Interviewer: The target is a retrotransposon gag domain-containing protein from Dorcoceras hygrometricum, possibly just one domain: MREMGVVISWESFRTTFHQEYTLESYYNTKEREFVNLVQGNLKVAEYARQFSSLLSYAPHVANQEWTKQSRFLRGLRPDLFQLVLAGSPSNYAEAVDRTIDI

The starting binder is an antibody Fv: VH: QVQLKQSDAELVKPGASVKISCKASGYTFDVSVTHWVKQKPEQGLDWIGYINPEKDYTKYNEKFKDKVTLTADKSSSTASMHLNSLTSEDSAVYFCKRYDPLGNYWGQGTTLTVSS VL: DILMTQSHKFMSTSVGDRVSITCKASQDIKKYLAWYQQKPGRSPKVLIYSASSRYTGVPDRFTGSGSGTDFTLTISNVQSEDLTDYFCQQHRTLPFTFGVGTKLELK

The predicted pose of the binder on its target:
């Protein structure tokens, strides 16, 4: 075992391994936050911002227009949900725009 | 693909009541609404109201609130419009329109004729 | 209630032409204007939503423009199948309201 070469390689391995586990844990936490996200007491703009921010951690939602739109709408407060739904938004972007414009 | 089938044309007498149905085949979403629209020849279109079956939530155009009752049966995917105290002014083609995140779908229309 | 006015009940055109159908709202509806096409005996078909967004499957010769109170549906390179009725509808404020329609006819 070459002392300095192995030590540097071993430390490089540990650092890389720790970074990958930390990144995976971060992504799992963010995906769980997305799954649990609802408007609740959030202002409309803040709900929309958090939803958009968390989408990148849920690619199977972000890549399906109808899923993305449905998840966004279902998280709205009931009174706002009905008003946005009445306008028949044709995609996620329109659903977000209509929500903000109310 | 969602299809909407409306009940057959109706010929009824003044003063009667009628129920027009709109059955959806295909997907069921908890994020959906069914709108109702009245179309008279040469008078264009009037929005009647909508119903969300998941929440039993209805909203009516004020000009129809005393004429129309909207209901939905989630188990059969059927929305219905009840019209009461019919007069010749109620003679029209009535459409249901379903909205969900996949699209907007129109029924074929139901012709209602109110004649003595 | 928001009144939707289509100033021309009939408009004449020829196949291959460009035609513009107008719609005016009595109040600011921002971008929340839809355009429908309806052929005789058929259900309405949505062409444009949110003033300018083309619905899936609608040919690119149909273009919506405008905001606020003044809106336009433009049909470029008119085809024979386009010679039918067109309605605007505001979808901002309940009750939703429609224009009375414009019928596009062969010149």
């Amino acid at each position: 075992m070459r002392e300095m070469g192995v030590v540097i390689s071993w430390e490089s391995f540990r650092t890389t391994f720790h970074q990958e586990y930390t990144l995976e844990s971060y992504y799992n936490t963010k995906e769980r936050e997305f799954v649990n996200l609802v408007q609740g007491n959030l202002k409309v703009a803040e709900y929309a911002r958090q939803f958009s921010s968390l989408l990148s951690y849920a690619p199977h939602v972000a890549n399906q227009e109808w899923t993305k739109q449905s998840r966004f709408l279902r998280g709205l407060r009931p009174d706002l949900f009905q008003l946005v739904l009445a306008g028949s938004p044709s995609n996620y972007a329109e659903a977000v725009d209509r929500t903000i414009d109310i | 693909q969602v299809q909407l089938k409306q009940s057959d044309a109706e010929l009824v007498k003044p003063g009667a009541s009628v129920k027009i149905s709109c059955k959806a085949s295909g997907y069921t979403f908890d994020v959906s609404v069914t709108h109702w629209v009245k179309q008279k020849p040469e008078q264009g279109l009037d929005w009647i109201g909508y119903i969300n079956p998941e929440k039993d939530y209805t909203k009516y155009n004020e000009k129809f609130k005393d004429k129309v009752t909207l209901t939905a049966d989630k188990s059969s995917s059927t929305a219905s419009m009840h019209l009461n105290s019919l007069t010749s002014e109620d003679s029209a083609v009535y459409f249901c329109k379903r909205y969900d995140p996949l699209g907007n779908y129109w029924g074929q229309g139901t012709t209602l004729t109110v004649s003595s | 209630d928001i009144l939707m006015t289509q100033s021309h009940k009939f408009m004449s055109t020829s196949v291959g032409d460009r035609v513009s159908i107008t719609c005016k709202a009595s109040q600011d509806i921002k971008k929340y204007l839809a355009w429908y096409q309806q052929k005789p005996g058929r259900s309405p078909k949505v062409l444009i939503y949110s003033a300018s967004s083309r619905y899936t499957g609608v040919p690119d010769r149909f273009t919506g423009s405008g905001s606020g109170t003044d809106f336009t549906l433009t049909i470029s390179n008119v085809q024979s199948e386009d010679l039918t009725d067109y309605f605007c509808q505001q979808h901002r404020t309940l009750p939703f309201t429609f224009g009375v329609g414009t019928k596009l006819e062969l010149k």

What does the site look like?

Designer: Helices supply a largely hydrophobic patch (W66, L73, F81, L85, A86), polar Q69 and Q82, and charged R74, E94, D97, R98 and D101. S88 to N91 lie in a loop. Binder residues carry HC or LC for heavy or light chain, each numbered sequentially; unprefixed residues are the target's. All structures and binding effects here are computed, not measured.

Interviewer: What happens with HC V33A/Y50R and LC R92K/F96L?

Designer: Predicted binding is far weaker. In the parent, our best design so far, HC V33 rests on L85, while HC Y50 and LC F96 flank A86. Shrinking or charging these side chains may spoil that hydrophobic fit, but the variant cannot be placed reliably.

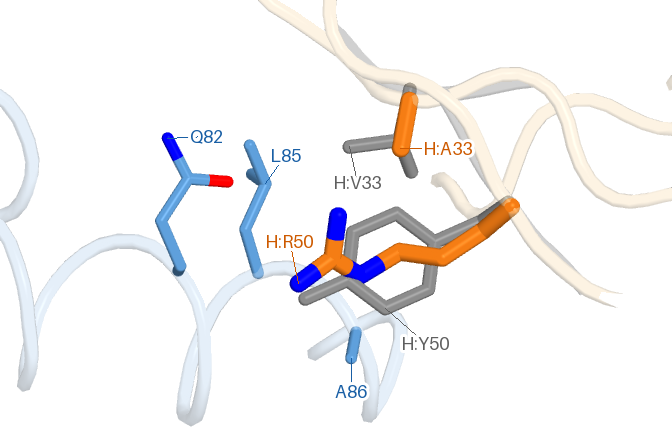
HC Y50R/V33A overlaid on the parent's pose near Q82, L85 and A86, with old side chains gray, new ones orange and target residues blue. Here and below, any dashes link polar atoms that lie close in one sampled model; only those that persist from model to model count as bonds in the text.

Interviewer: And HC Y57K, in CDR-H2?

Designer: Predicted binding is about the same. Lysine lies against Q82 as tyrosine does, suggesting the ring is dispensable. The parent stays.

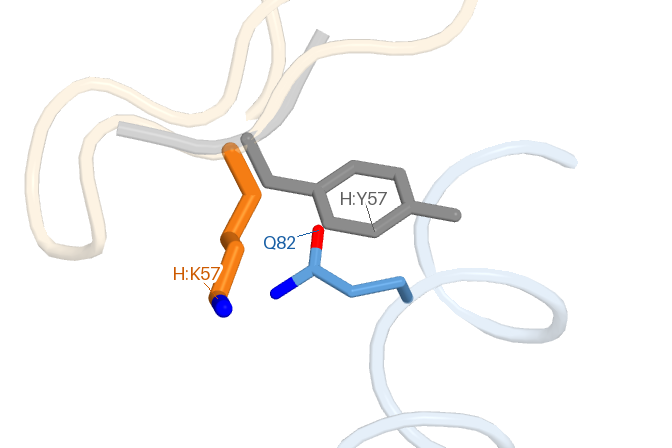
HC Y57K beside Q82.

Interviewer: What about LC H91S, in CDR-L3?

Designer: Predicted binding is far stronger, and this becomes the parent. Serine keeps the backbone hydrogen bond to R98 and adds one through its hydroxyl. LC Y32 and LC R92 also gain bonds to the backbone of R98 and D101, so the light chain probably seats better on this helix.

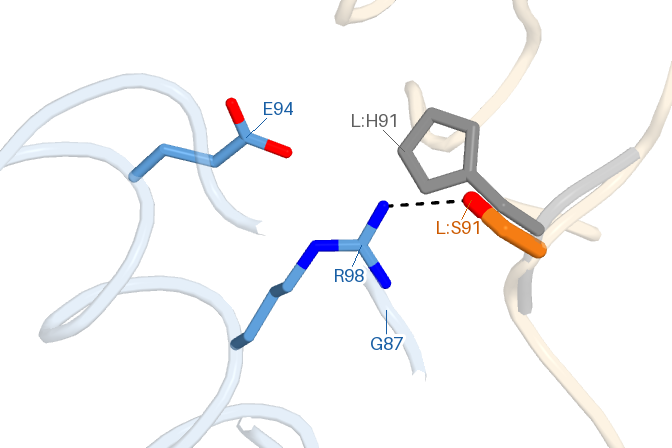
LC H91S with G87, E94 and R98.

Interviewer: How does HC F29S/T34V/Y57H with LC Y49A fare?

Designer: It gives stronger predicted binding and is carried forward. HC positions 29 and 34 make no lasting target contact in either design, and HC H57 still meets Q82. Framework LC A49 gives up tyrosine's bond to N91 and only grazes S90. HC K97 gains a bond to S88, but other contacts vanish, so the improvement has no clear explanation.

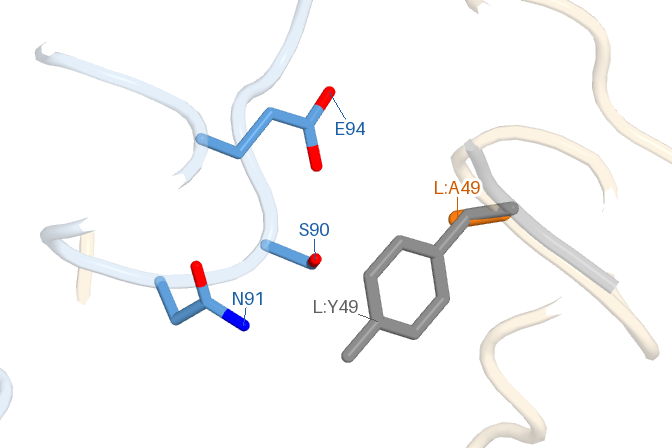
LC Y49A near S90, N91 and E94.

Interviewer: What does HC S32A do?

Designer: Predicted binding hardly moves. Both residues merely brush L85 from CDR-H1, so the hydroxyl seems unimportant. The parent stands.

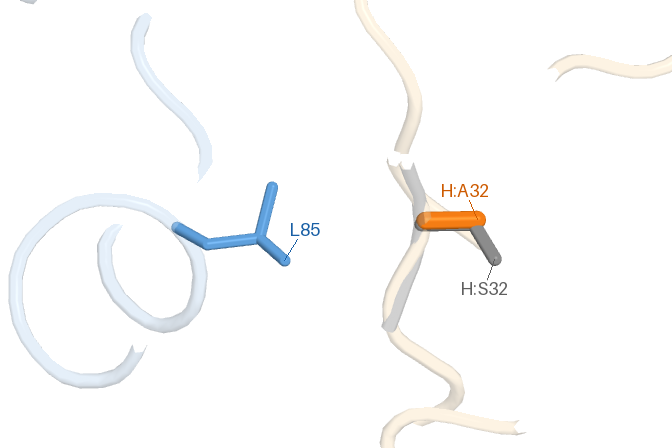
HC S32A near L85.

Interviewer: And its neighbor, HC V31I?

Designer: There is no real change in predicted binding. Isoleucine keeps valine's contacts with R74 and F81 and also reaches S70 and L85. The extra carbon fits without evident benefit, so valine stays.

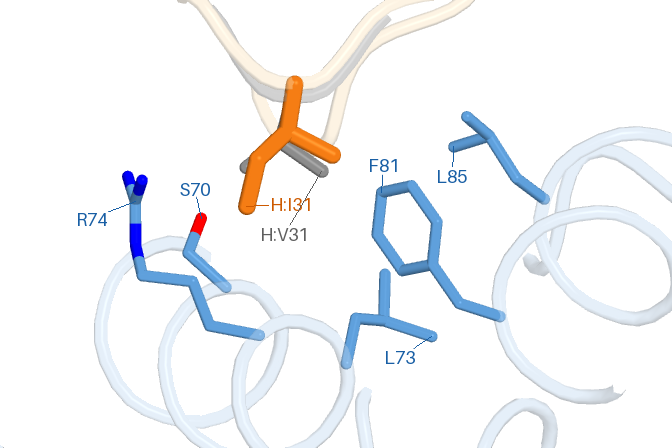
HC V31I among S70, L73, R74, F81 and L85.

Interviewer: What about HC Y27L?

Designer: Predicted binding is essentially unchanged, probably because neither residue engages the target consistently. The substitution is not kept.

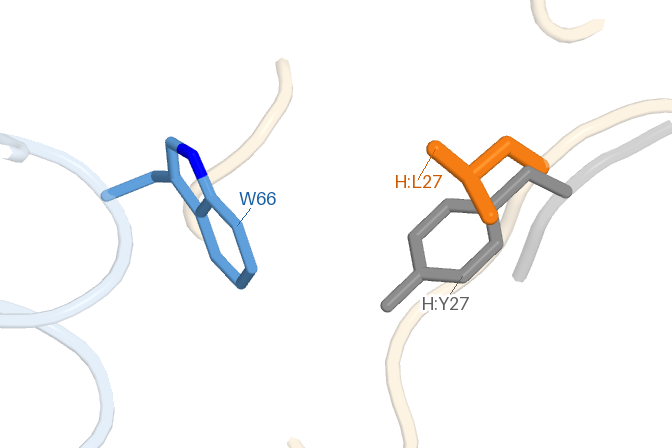
HC Y27L and the target's W66.

Interviewer: Take HC H57I/Y99F with LC Y32S/S91H.

Designer: Predicted binding becomes far weaker. Without its hydroxyl, HC F99 in CDR-H3 loses the bonds to Q69 and the P89 backbone. LC S32 abandons D97, R98 and D101, and LC H91 leaves R98 for A86. The pose shifts, with HC I57 moving to P78. Both chains lose polar anchors, so no single substitution can be blamed.

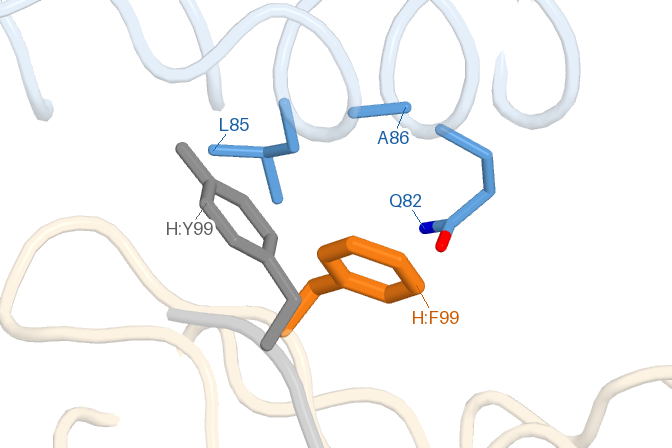
HC Y99F near Q82, L85 and A86, with the parent overlaid on the new pose.

Interviewer: And LC S91R?

Designer: Predicted binding stays level, and serine remains. Arginine keeps the backbone bond to R98 but trades serine's side-chain bond for one to the S88 backbone. Small size is apparently not essential here; a well-placed polar contact may matter more.

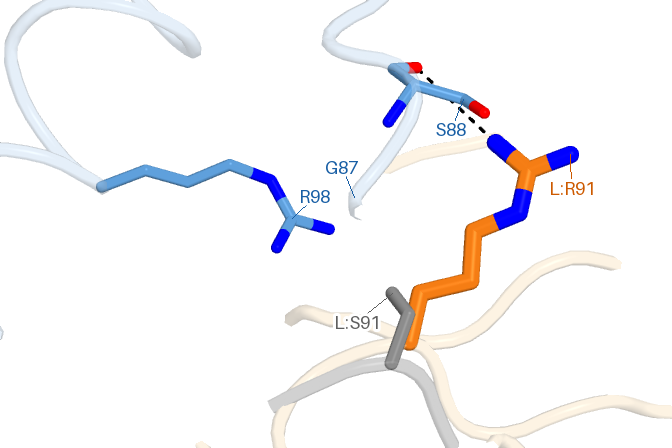
LC S91R with G87, S88 and R98.

Interviewer: What comes of HC D30T/V33T/L102P with LC R92P?

Designer: Far weaker predicted binding. HC T30 offers R74 a hydrogen bond in place of a salt bridge, and polar HC T33 leaves L85 for Q82. HC P102 still meets W66, while LC P92 only skims L83. The bonds from HC H35 to A86 and HC N52 to Q82 also disappear, suggesting a disturbed heavy-chain fit.

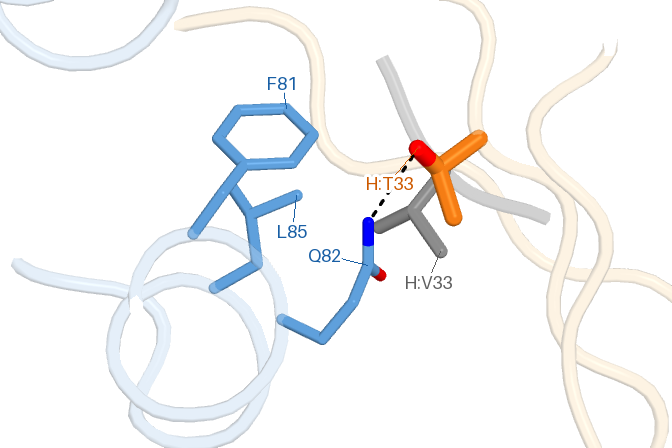
HC V33T near F81, Q82 and L85, with the parent overlaid on the new pose.

Interviewer: How about HC D30Y/P101R with LC Y32K/A49K?

Designer: The variant is predicted to bind more weakly. LC K32 forms salt bridges with D97 and D101 but loses tyrosine's backbone bonds, and LC K49 scarcely reaches E94. HC Y30 exchanges the R74 salt bridge for contacts with W66, Q69 and P89, while HC R101 loses proline's fit against Q69 and S70. The new charge pairs apparently cannot cover the losses.

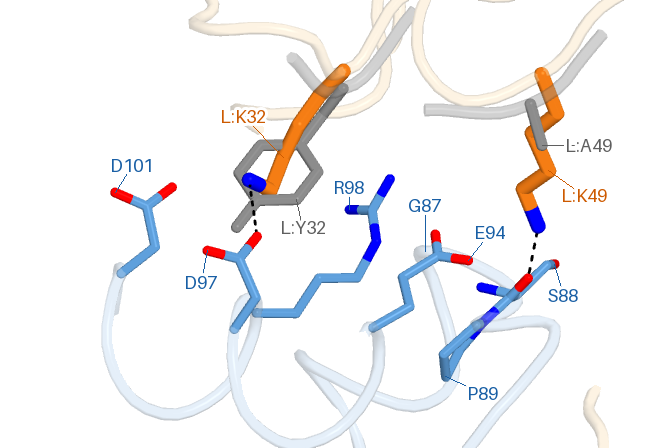
LC Y32K/A49K with the G87 to P89 stretch, E94, D97, R98 and D101.

Interviewer: And HC S32I/K55H/H57N with LC F96S?

Designer: Predicted binding is much weaker. In the parent, HC S32 and HC K55 are peripheral, HC H57 meets Q82, and LC F96 covers A86 and G87. Losing that phenyl ring is a plausible cause, but the variant has no trustworthy pose to check.

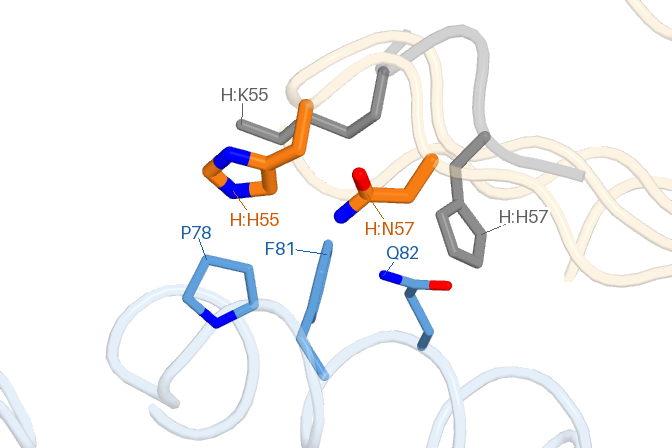
HC H57N/K55H near P78, F81 and Q82.

Interviewer: What about HC K55N/L102R/N104Q with LC S50D?

Designer: Predicted binding is stronger, making this the new parent. LC D50 in CDR-L2 replaces serine's bond to E94 with a salt bridge to R98 and bonds to S90, despite sitting near the like-charged E94. LC K31 gains a salt bridge to E94, perhaps easing that repulsion. HC R102 keeps contact with W66, and the other changes remain peripheral. The aspartate network is a likely contributor, though it is not tested alone.

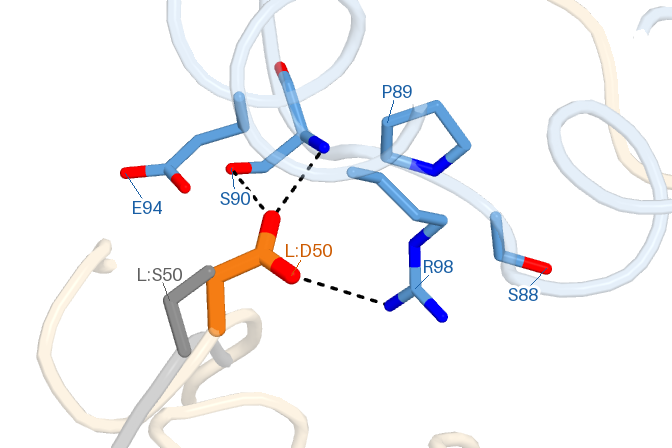
LC S50D with S88, P89, S90, E94 and R98.

Interviewer: Where does HC D30G/Y99L with LC Y55T/R92K lead?

Designer: To much weaker predicted binding. HC G30 cannot form the R74 salt bridge. HC L99 loses tyrosine's hydrogen bonds and its snug fit against L85, S88 and P89. LC K92 releases D101, and LC T55 loses a marginal loop contact. The damage probably adds up across the site.

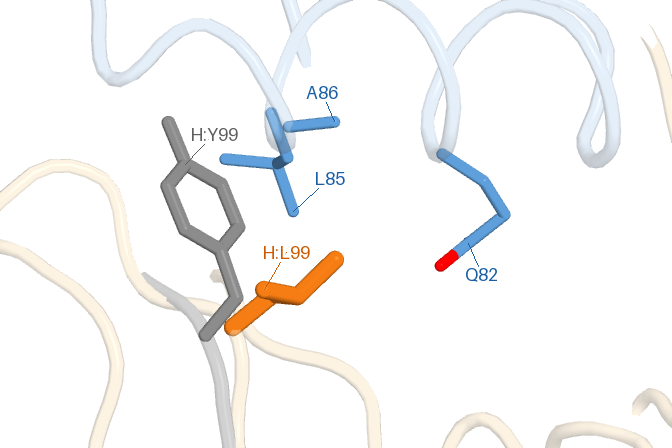
HC Y99L near Q82, L85 and A86, with the parent overlaid on the new pose.

Interviewer: And HC H35V/Y50N/Q104N with LC S53H?

Designer: Predicted binding is weaker. HC V35 loses histidine's bond to the A86 backbone, and HC N50 leaves A86 to bond with Q82. HC N104 gains a bond to S88, while LC H53 touches S90 without serine's hydrogen bond. Uncovering A86 may cost more than the new bonds return.

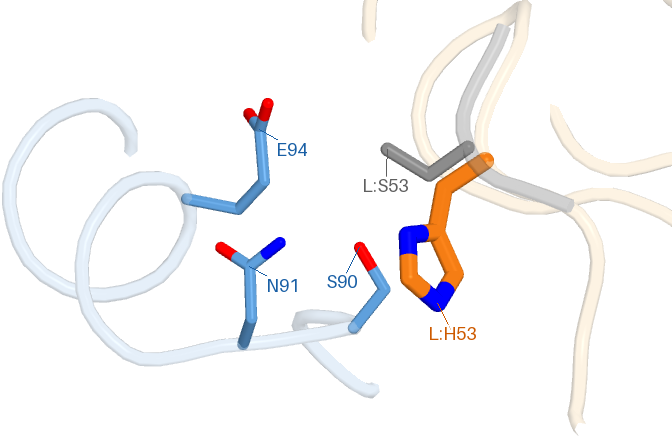
LC S53H near S90, N91 and E94.

Interviewer: How does HC H35W/H57G with LC S91P/F96H do?

Designer: Far weaker binding is predicted. HC W35 and LC H96 still contact A86, but LC P91 lacks the hydroxyl that bonds to R98, and HC G57 nearly lets go of Q82. HC N52 and LC S53 also lose hydrogen bonds. These changes only partly explain so large a drop.

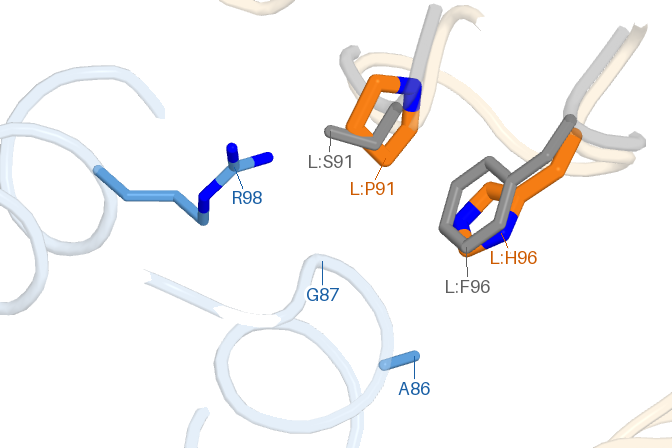
LC S91P/F96H with A86, G87 and R98.

Interviewer: What about HC H35K/R102S with LC D50S/F96I?

Designer: Again, predicted binding is much weaker. LC S50 loses the links to S90 and R98, and LC K31 its salt bridge to E94. LC I96 hardly reaches A86. HC S102 still meets W66, and HC K35 adds a bond to S88 but puts charge beside A86. This fits a useful role for aspartate without isolating it.

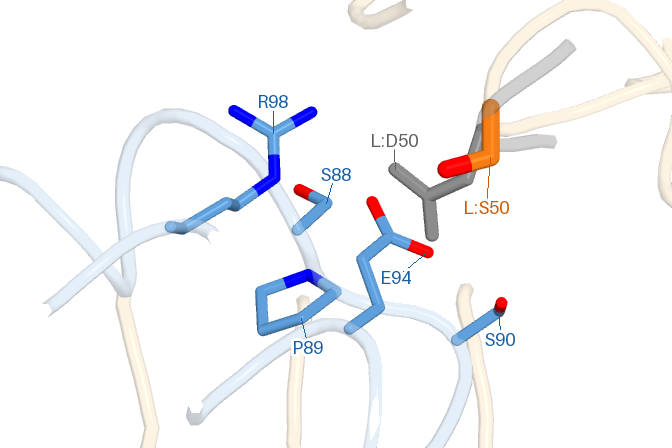
LC D50S with S88, P89, S90, E94 and R98.

Interviewer: And HC Y99F/R102P with LC K31S/Y32Q?

Designer: Predicted binding comes out weaker. HC F99 keeps the ring contacts but loses the bonds to Q69 and P89, while HC P102 stays on W66. In CDR-L1, LC S31 drops the salt bridges to E94 and D97, and LC Q32 retains only contact with R98. The lost polar links are the likely cost.

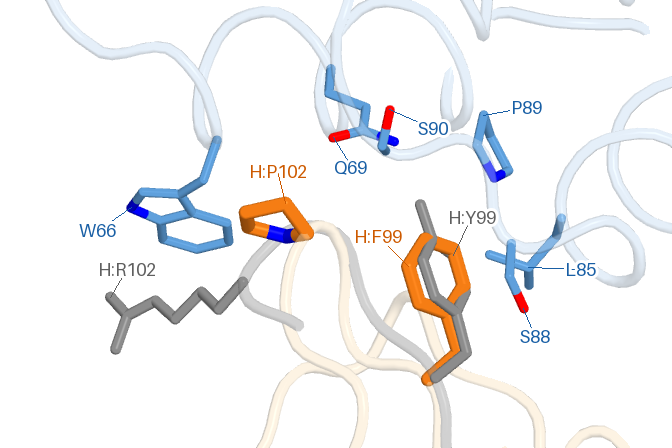
HC Y99F/R102P with W66, Q69, L85, S88, P89 and S90.

Interviewer: Which design is best overall?

Designer: The one carrying HC F29S/T34V/K55N/Y57H/L102R/N104Q and LC Y49A/S50D/H91S. It has a confidently modelled interface and far stronger predicted binding than the start: VH: QVQLKQSDAELVKPGASVKISCKASGYTSDVSVVHWVKQKPEQGLDWIGYINPENDHTKYNEKFKDKVTLTADKSSSTASMHLNSLTSEDSAVYFCKRYDPRGQYWGQGTTLTVSS VL: DILMTQSHKFMSTSVGDRVSITCKASQDIKKYLAWYQQKPGRSPKVLIADASSRYTGVPDRFTGSGSGTDFTLTISNVQSEDLTDYFCQQSRTLPFTFGVGTKLELK

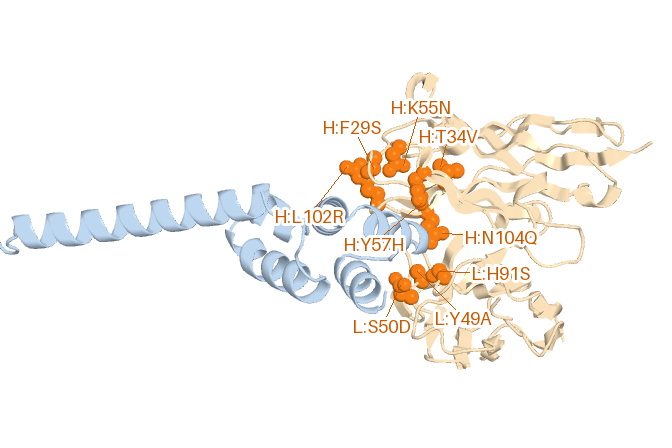
The final complex, with the target pale blue, the binder pale orange and side chains that differ from the start as orange spheres.

Interviewer: So what does this target want from a binder?

Designer: The predictions favor hydrophobic cover for L73, F81, L85 and A86, from HC V31, V33 and Y50 and LC F96. They favor rings that also hydrogen-bond: HC H35 at A86, HC Y99 at Q69 and P89, and LC Y32 along D97 to D101. HC N52 holds Q82, and HC P101 fits against W66. Charges should be complementary, with HC D30 facing R74, LC D50 facing R98, and LC K30 and K31 facing the acidic helix.

At LC 91, serine or arginine is favored over histidine, the clearest single effect. HC 27, 31, 32 and 57 tolerate the single substitutions tried. The predictions argue against uncovering A86, removing the hydroxyl of HC Y99, replacing LC Y32 or breaking the R74 salt bridge, though each of those warnings rests on variants with several substitutions at once.